# Shaping a Nanobody Against a Restriction Endonuclease

Our target is a restriction endonuclease from Streptomyces lonarensis, or possibly one domain of it. The site combines a helical surface, both charged and hydrophobic, with neighbouring loops. Every structure and outcome here is a computed prediction, plausible but untested by experiment.

Target sequence: MSPTAFEEACAELLVRDGFLDVRRVGGSGDLAADVLARDGEGRRVVVQCKRYLSPVGSGHLQRFNGTAVPEHGADLAVMVGLSGFTAPARAFAARHGIALVGDEELARWAVGTPLRAVLARPPDGGG

Starting nanobody: QVQLQESGGGLVQAGGSLRLSCAVSGSISRIFLLGWYRQAPGKQREFVASIRRDGSTFYRDSVKGRFTISRDNAKNTVYLQMNSLKPEDTAVYYCNAVLKDTSGGIRFTHYWGQGTQVTVSS

Predicted complex (target, then binder):
């Protein structure tokens, strides 16, 4: 699956979930956003997709944190990592309010669980 | 371009049923998703149900088991069968088509019908 095909698949899942104004805005090198959408309240959702074969490191989260709000006006910033995220990346995301969709979350999202439910806090998952 | 025409709305008692219809015309081959949204007074428009060309369906949790979306591909019509209606289902229901536009990137555009009123009395 090419990086563009991965981004398109994520956009299609957002459309399935009922998000509005969904569009793919180009590759990850252009202001660190791949898919834009709005929820039912008009809030901006900004998604960056990483099709890496290894877990996404915190450096990618740092760059995304620097663009999601100031360049795209994100009310919800989401990073999707095909192979998940490193522990430092997850820690950074938690501190800065970046929602993560790793490999396990993506599997649930793809088979029918809406994004909001996928991002819901796990019961006593601690960790 | 897509045109959408809803019918089948009306007044019904709680626990009753209605079937909404939406006739679809225009650039049908480009339709990625057909569905229904609803909007109650003073609230935002919310997703209700959708159906893909292959017949796979997706529902808002609050209507699962009560509402059924279906399509008749020969007639280019999408239906919403609404059973066990509750007063909180009262809203204007909008038919929706989502087209995938690949010019200049990938963009999903929503087309809307005029809406049909569903009123569920308690």
């Amino acid at each position: 699956m090419s990086p563009t095909a991965f981004e398109e698949a994520c956009a299609e899942l957002l459309v399935r979930d009922g998000f509005l104004d969904v569009r793919r805005v180009g590759g990850s090198g252009d202001l660190a956003a791949d898919v834009l959408a709005r929820d039912g309240e008009g809030r901006r959702v900004v998604v960056q997709c990483k099709r890496y074969l290894s877990p996404v490191g915190s450096g990618h989260l740092q760059r995304f944190n620097g663009t999601a709000v100031p360049e795209h006006g994100a009310d919800l910033a989401v990073m999707v990592g095909l192979s998940g995220f490193t522990a430092p990346a997850r820690a950074f995301a938690a501190r800065h309010g970046i929602a993560l969709v790793g490999d396990e979350e993506l599997a649930r999202w793809a088979v029918g669980t809406p994004l909001r439910a996928v991002l819901a806090r796990p019961p006593d998952g601690g960790g | 371009q897509v045109q959408l025409q809803e019918s089948g709305g009306g007044l019904v008692q709680a626990g009753g049923s209605l079937r909404l219809s939406c006739a679809v015309s225009g650039s049908i081959s480009r339709i990625f998703l057909l569905g229904w949204y609803r909007q109650a007074p003073g609230k935002q428009r919310e997703f209700v149900a959708s159906i893909r060309r292959d017949g796979s369906t997706f529902y808002r949790d609050s209507v699962k088991g009560r509402f059924t979306i279906s399509r008749d591909n020969a007639k280019n019509t999408v239906y919403l069968q609404m059973n066990s209606l509750k007063p909180e289902d009262t809203a204007v229901y909008y038919c929706n088509a989502v087209l995938k536009d690949t010019s200049g990137g990938i963009r999903f555009t929503h087309y809307w019908g005029q809406g049909t009123q569903v009123t569920v009395s308690s």

Numbering runs sequentially along each chain, without an antibody scheme. Each step makes substitutions in the incumbent, the best binder so far.

## Step 1

Q: What is your verdict on I106V with F108L: tighter, looser or the same binding?

A: Much looser, by prediction. In the binder's CDR3, Ile106 touches target Glu8 and Arg24, while Phe108 covers target Ala11, Glu12, Val15 and Val22. Shrinking both may leave gaps, but no reliable complex emerges to confirm that. The starting design stays.

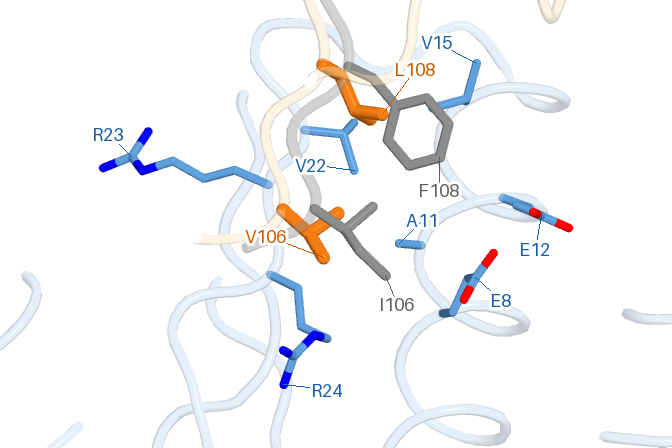
I106V and F108L overlaid on the earlier pose, old side chains gray and new ones orange, with target residues including Val15 and Arg24 blue. Here and below, any dashes link polar atoms that lie close in one sampled model; only those that persist from model to model count as bonds in the text.

## Step 2

Q: Does F32G with F58R enhance binding?

A: No, predicted binding falls sharply. Binder Phe32, in CDR1, rests on target Glu12 and Val15; binder Phe58, in CDR2, meets target Arg16, Asp17, Gly112 and Pro114. Glycine removes a side chain, and arginine might repel target Arg16. The variant has no dependable placement and is dropped.

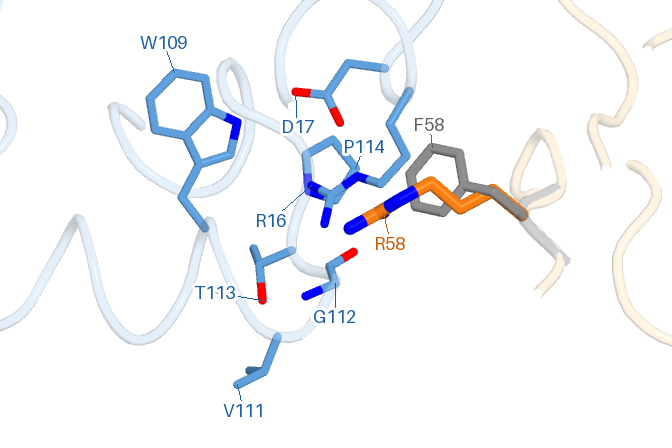
F58R overlaid on the earlier pose, near target Arg16, Asp17 and Pro114.

## Step 3

Q: Does F32N with F108L leave binding better or worse than the incumbent's?

A: Far worse in the model, so neither stays. Two rings that meet target Glu12 and Val15 disappear together. Lost hydrophobic cover is a plausible cause, though the new contacts are uncertain.

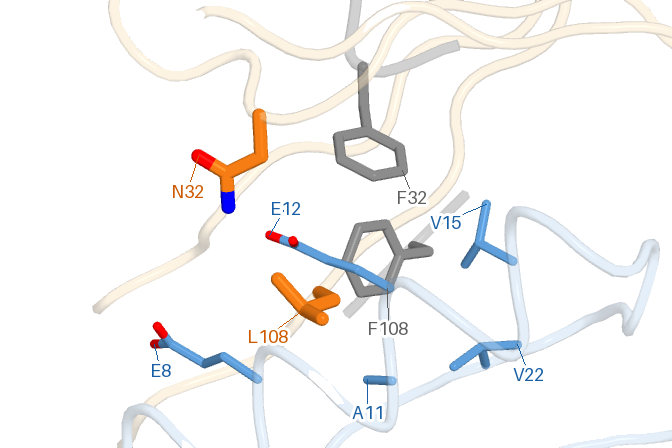
F32N and F108L near target Glu12, Val15 and Val22.

## Step 4

Q: Can you tell me how binding shifts, if at all, with V98W and I106Y?

A: It shifts steeply downward in the prediction. Binder Val98, in CDR3, touches target Val15, and binder Ile106 lies against target Glu8 and Arg24. Bulky rings may not fit there. No convincing arrangement is found, and the incumbent stands.

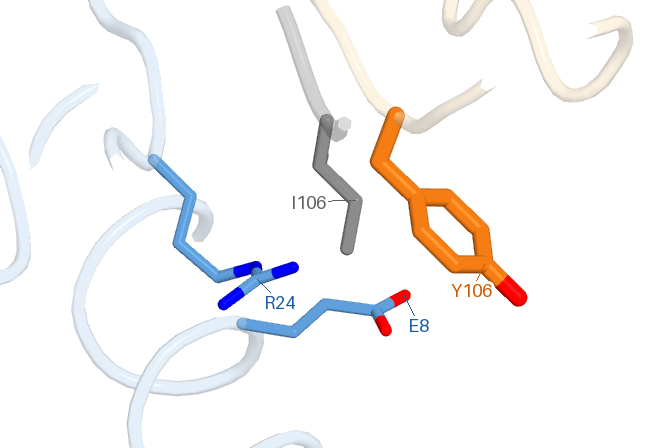
I106Y overlaid on the earlier pose, beside target Glu8 and Arg24.

## Step 5

Q: Does F58Y with I106V improve complementarity at the interface?

A: Yes, predicted binding improves, and both carry forward. Binder Tyr58 gives up target Pro114 but gains hydrogen bonds to target Asp17 and the Gly112 backbone, suitable partners for a hydroxyl. Binder Val106 loses packing against target Arg24 while keeping their backbone hydrogen bond. Either substitution could be responsible.

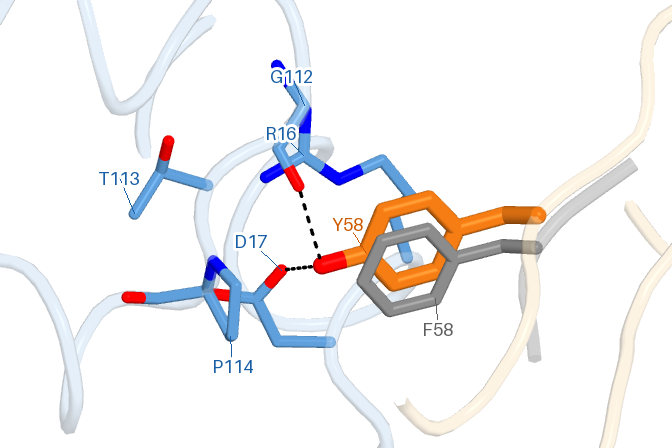
F58Y among target Arg16, Asp17, Gly112 and Pro114.

## Step 6

Q: Is the variant with F32L and R107K a stronger binder?

A: No, it is predicted to be much weaker and is discarded. Leucine removes the ring beside target Val15. In CDR3, lysine preserves the positive charge that binder Arg107 holds near target Arg23. Without a trustworthy structure, the cause stays open.

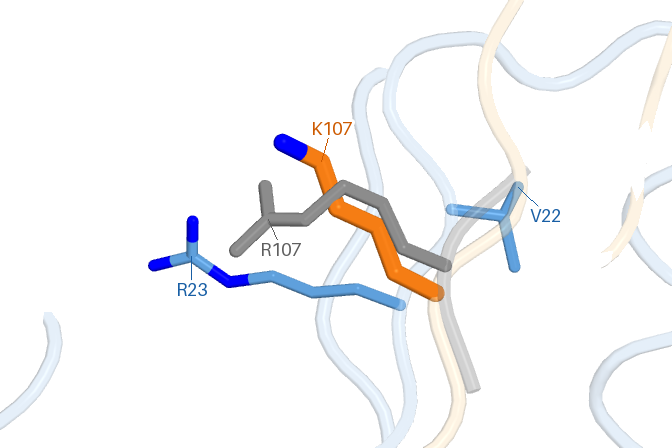
R107K beside target Val22 and Arg23.

## Step 7

Q: Your verdict on F32N with R107T: tighter, looser or the same?

A: Far looser, as modelled, so the incumbent holds. Threonine removes the like charge near target Arg23, but losing the binder's Phe32 ring may outweigh any relief. The new contacts cannot be read reliably.

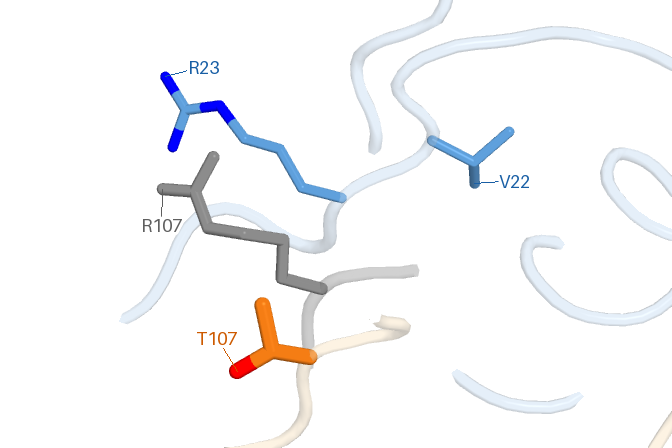
R107T beside target Val22 and Arg23.

## Step 8

Q: Does R107V with F108Y enhance binding?

A: Yes, it enhances predicted binding, giving a new incumbent. Binder Val107 still touches target Arg23, presumably without the repulsion. Binder Tyr108 trades packing on target Ala11 and Glu12 for a hydrogen bond to Glu8, keeping its Val15 and Val22 contacts. Binder Val106 also regains packing against target Arg24. The credit belongs to the pair.

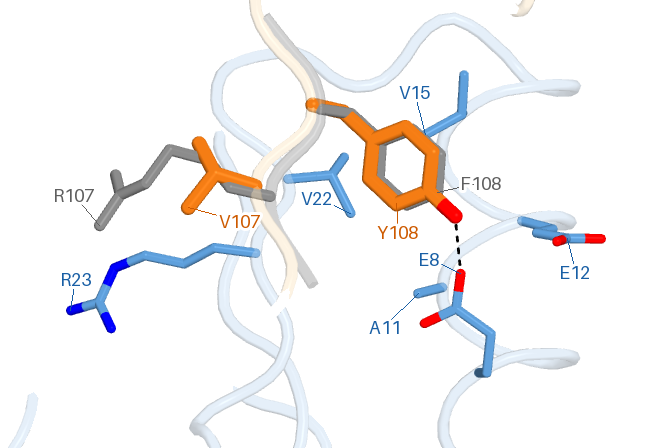
R107V and F108Y near target Glu8, Val15, Val22 and Arg23.

## Step 9

Q: Does F32Y with H110N leave binding better or worse than the incumbent's?

A: Better, by prediction, and both are kept. Binder Tyr32 holds a ring against target Val15, though it loses Glu12. In CDR3, Asn110 retains histidine's contact with target Leu20 and adds a hydrogen bond to the target's Asp21 backbone. That bond may help, but its effect is not isolated.

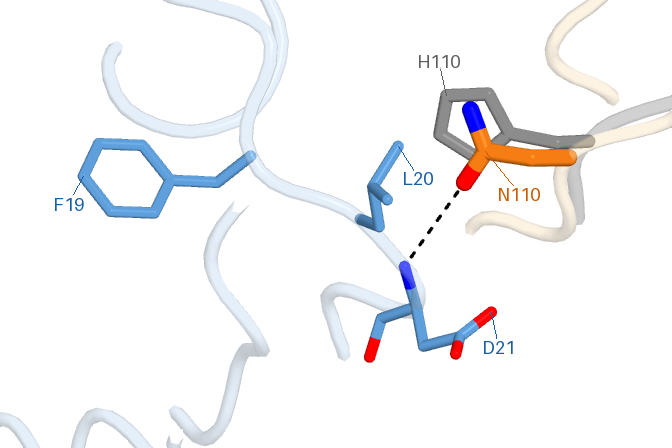
H110N beside target Phe19, Leu20 and Asp21.

## Step 10

Q: How does binding shift, if at all, with Y32P and L33M?

A: Computed binding shifts far downward, so neither is kept. In CDR1, Met33 reaches target Val15 and Arg16, where leucine only grazed Val15, but Pro32 loses steady contact with the target. Target Glu8 also loses its salt bridge to binder Lys100 and its hydrogen bond to binder Tyr108, suggesting that the disturbance spreads to CDR3.

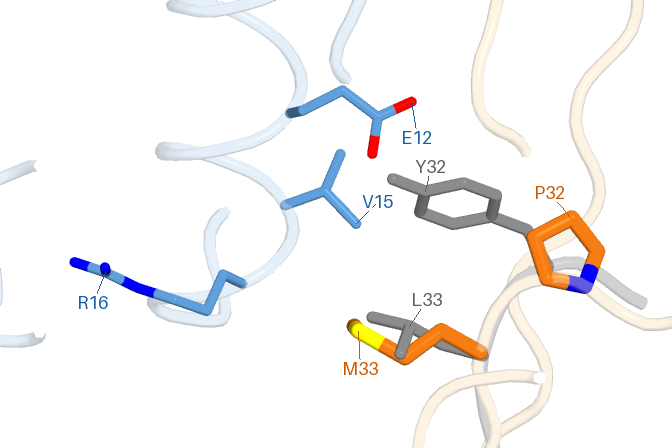
Y32P and L33M near target Glu12, Val15 and Arg16.

## Step 11

Q: Does Y32R with N110V improve the fit to the target?

A: No, modelled binding worsens greatly, and the pair is dropped. Arginine would bring charge to hydrophobic target Val15, and valine's side chain cannot hydrogen-bond to the target's Asp21 backbone. Both explanations are inferences, since the binder's placement is unresolved.

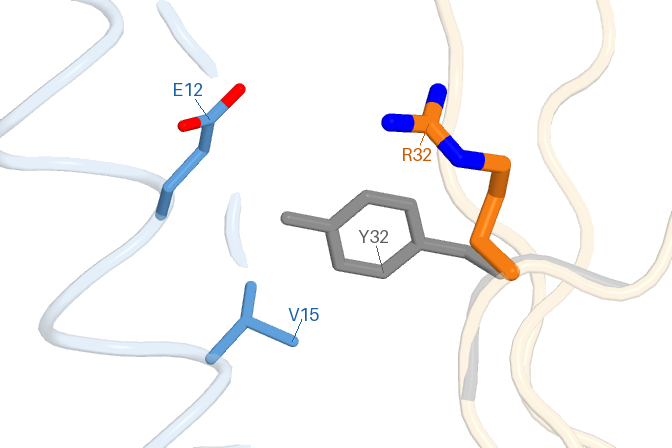
Y32R overlaid on the earlier pose, near target Glu12 and Val15.

## Step 12

Q: Do R52Y and Y108L make a stronger binder?

A: No, a far weaker one is predicted, and the incumbent remains. Binder Arg52, in CDR2, only brushes target Arg16, whereas binder Tyr108 engages target Glu8, Val15 and Val22. Losing that ring and hydroxyl seems the likelier cause, though no credible complex shows it.

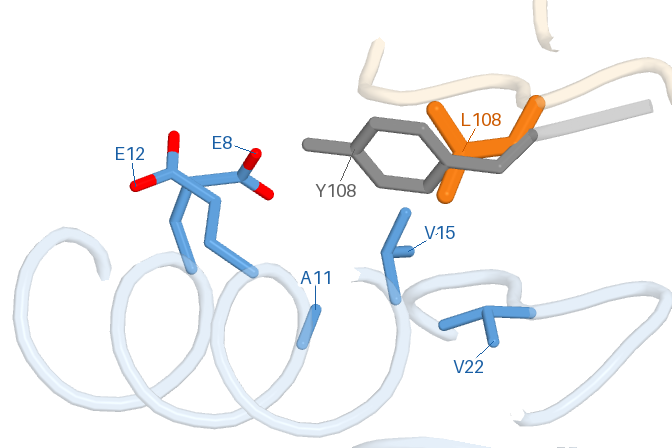
Y108L overlaid on the earlier pose, near target Glu8, Val15 and Val22.

## Step 13

Q: What is the verdict on I28V with Y58F: tighter, looser or the same?

A: About the same in the model, so the incumbent stays. Binder position 28, in CDR1, makes no lasting target contact either way. Binder Phe58 loses the hydrogen bond to target Gly112 but adds packing on Asp17 and Pro114. The trade appears even, which cautions against crediting step 5 to the hydroxyl alone.

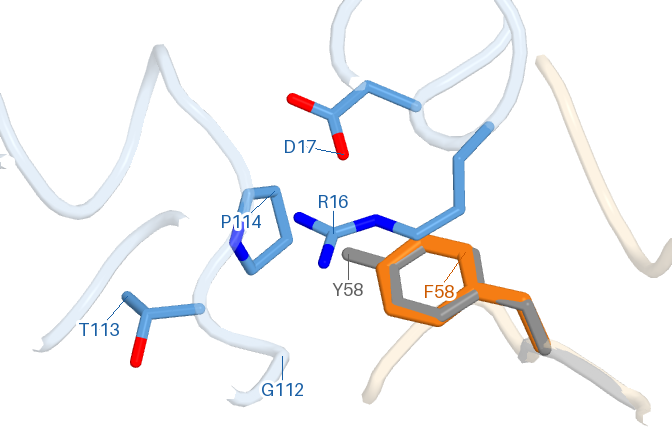
Y58F among target Arg16, Asp17, Gly112 and Pro114.

## Step 14

Q: Does Y58H with Y108H enhance binding?

A: No, it greatly reduces predicted binding and is set aside. Binder His58 keeps target Arg16 but loses both packing and hydrogen bonding with Gly112. Binder His108 preserves tyrosine's contacts, so these reveal no penalty there, although the smaller, more polar ring could still matter.

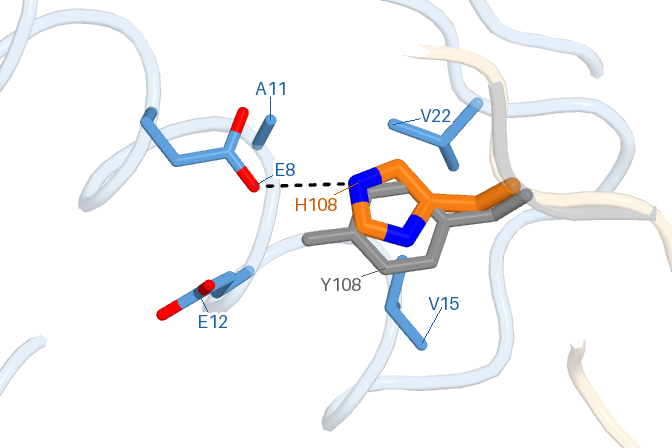
Y108H near target Glu8, Val15 and Val22.

## Step 15

Q: Does V106S with Y108M leave binding better or worse than the incumbent's?

A: Much worse, as computed, so neither carries forward. Serine offers target Arg24 less nonpolar surface, while methionine lacks both a ring for target Val15 and a hydroxyl for Glu8. These are plausible costs, but the variant's geometry is uncertain.

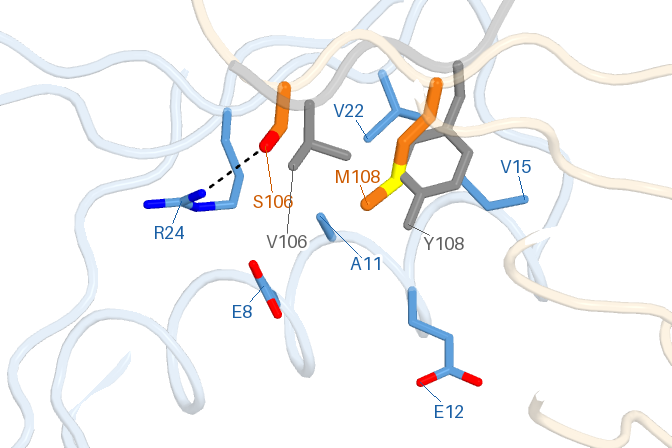
V106S and Y108M near target Glu8, Val15 and Arg24.

## Step 16

Q: Can you say how binding shifts, if at all, with Y32N and N110T?

A: Sharply downward, by prediction. Asparagine removes the ring from target Val15, and threonine may be too short to reach the target's Asp21 backbone. The model settles on no clear complex, and the incumbent holds.

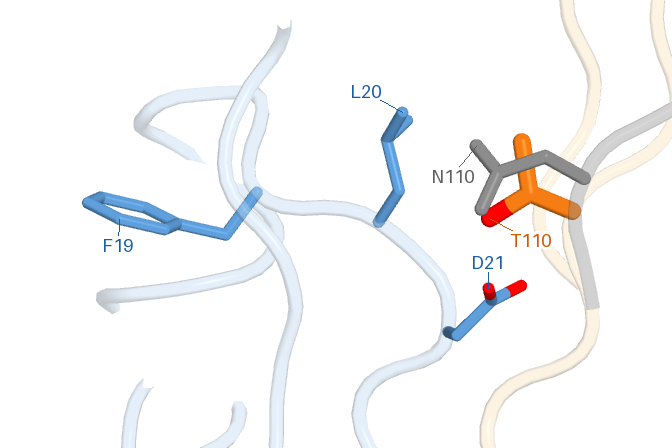
N110T beside target Phe19, Leu20 and Asp21.

## Step 17

Q: Is the variant with L33F and Y108K a stronger binder?

A: No, it is expected to be far weaker and is dropped. Phenylalanine may crowd a spot where binder Leu33 only skims target Val15, and lysine would put charge near target Val15 and Val22. No reliable structure distinguishes these possibilities.

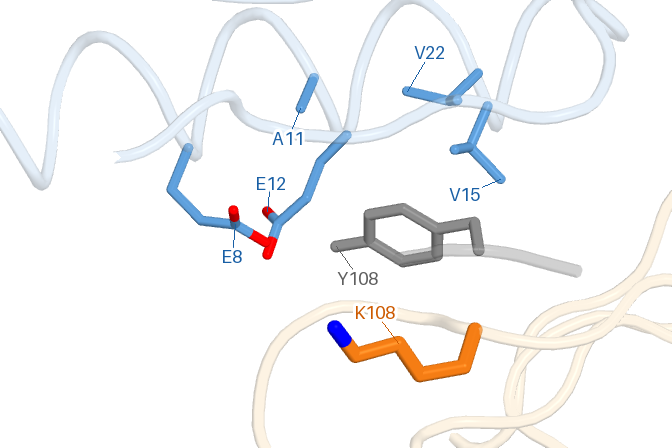
Y108K overlaid on the earlier pose, near target Glu8, Val15 and Val22.

## What this target wants

The best design comes from step 9. It carries F32Y, F58Y, I106V, R107V, F108Y and H110N, has a confidently modelled interface, and is predicted to bind far better than the start.

Final nanobody: QVQLQESGGGLVQAGGSLRLSCAVSGSISRIYLLGWYRQAPGKQREFVASIRRDGSTYYRDSVKGRFTISRDNAKNTVYLQMNSLKPEDTAVYYCNAVLKDTSGGVVYTNYWGQGTQVTVSS

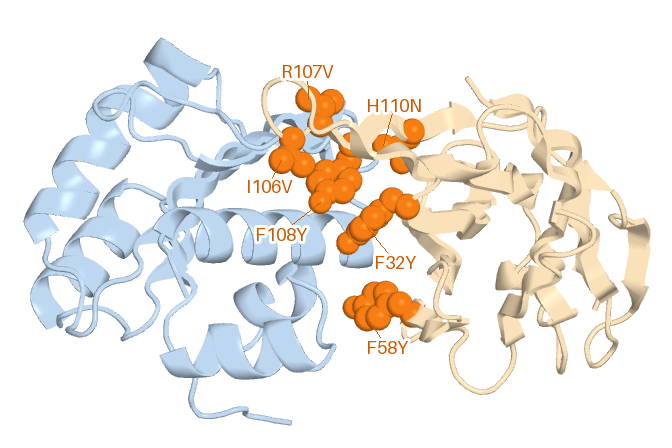
The final complex, target pale blue and binder pale orange, with side chains that differ from the start as orange spheres.

The predictions favor tyrosine or phenylalanine at binder positions 32 and 108, around target Val15, and at binder position 58, against target Arg16 and Gly112. Binder Tyr108 also offers target Glu8 a hydrogen bond.

Along the target loop from Leu20 to Arg24, they favor a branched hydrophobic residue at binder position 106, uncharged valine at 107 and hydrogen-bonding asparagine at 110. The best design retains backbone hydrogen bonds to target Val22 and Arg24, the salt bridge from binder Lys100, and framework contacts through binder Tyr37, Gln44 and Phe47.

They disfavor replacing the rings at 32, 58 or 108 with anything but tyrosine or phenylalanine: every such variant tried fares far worse. Added bulk at binder positions 33, 98 and 106 also looks risky. Because the substitutions come in pairs, each single-position preference remains an inference.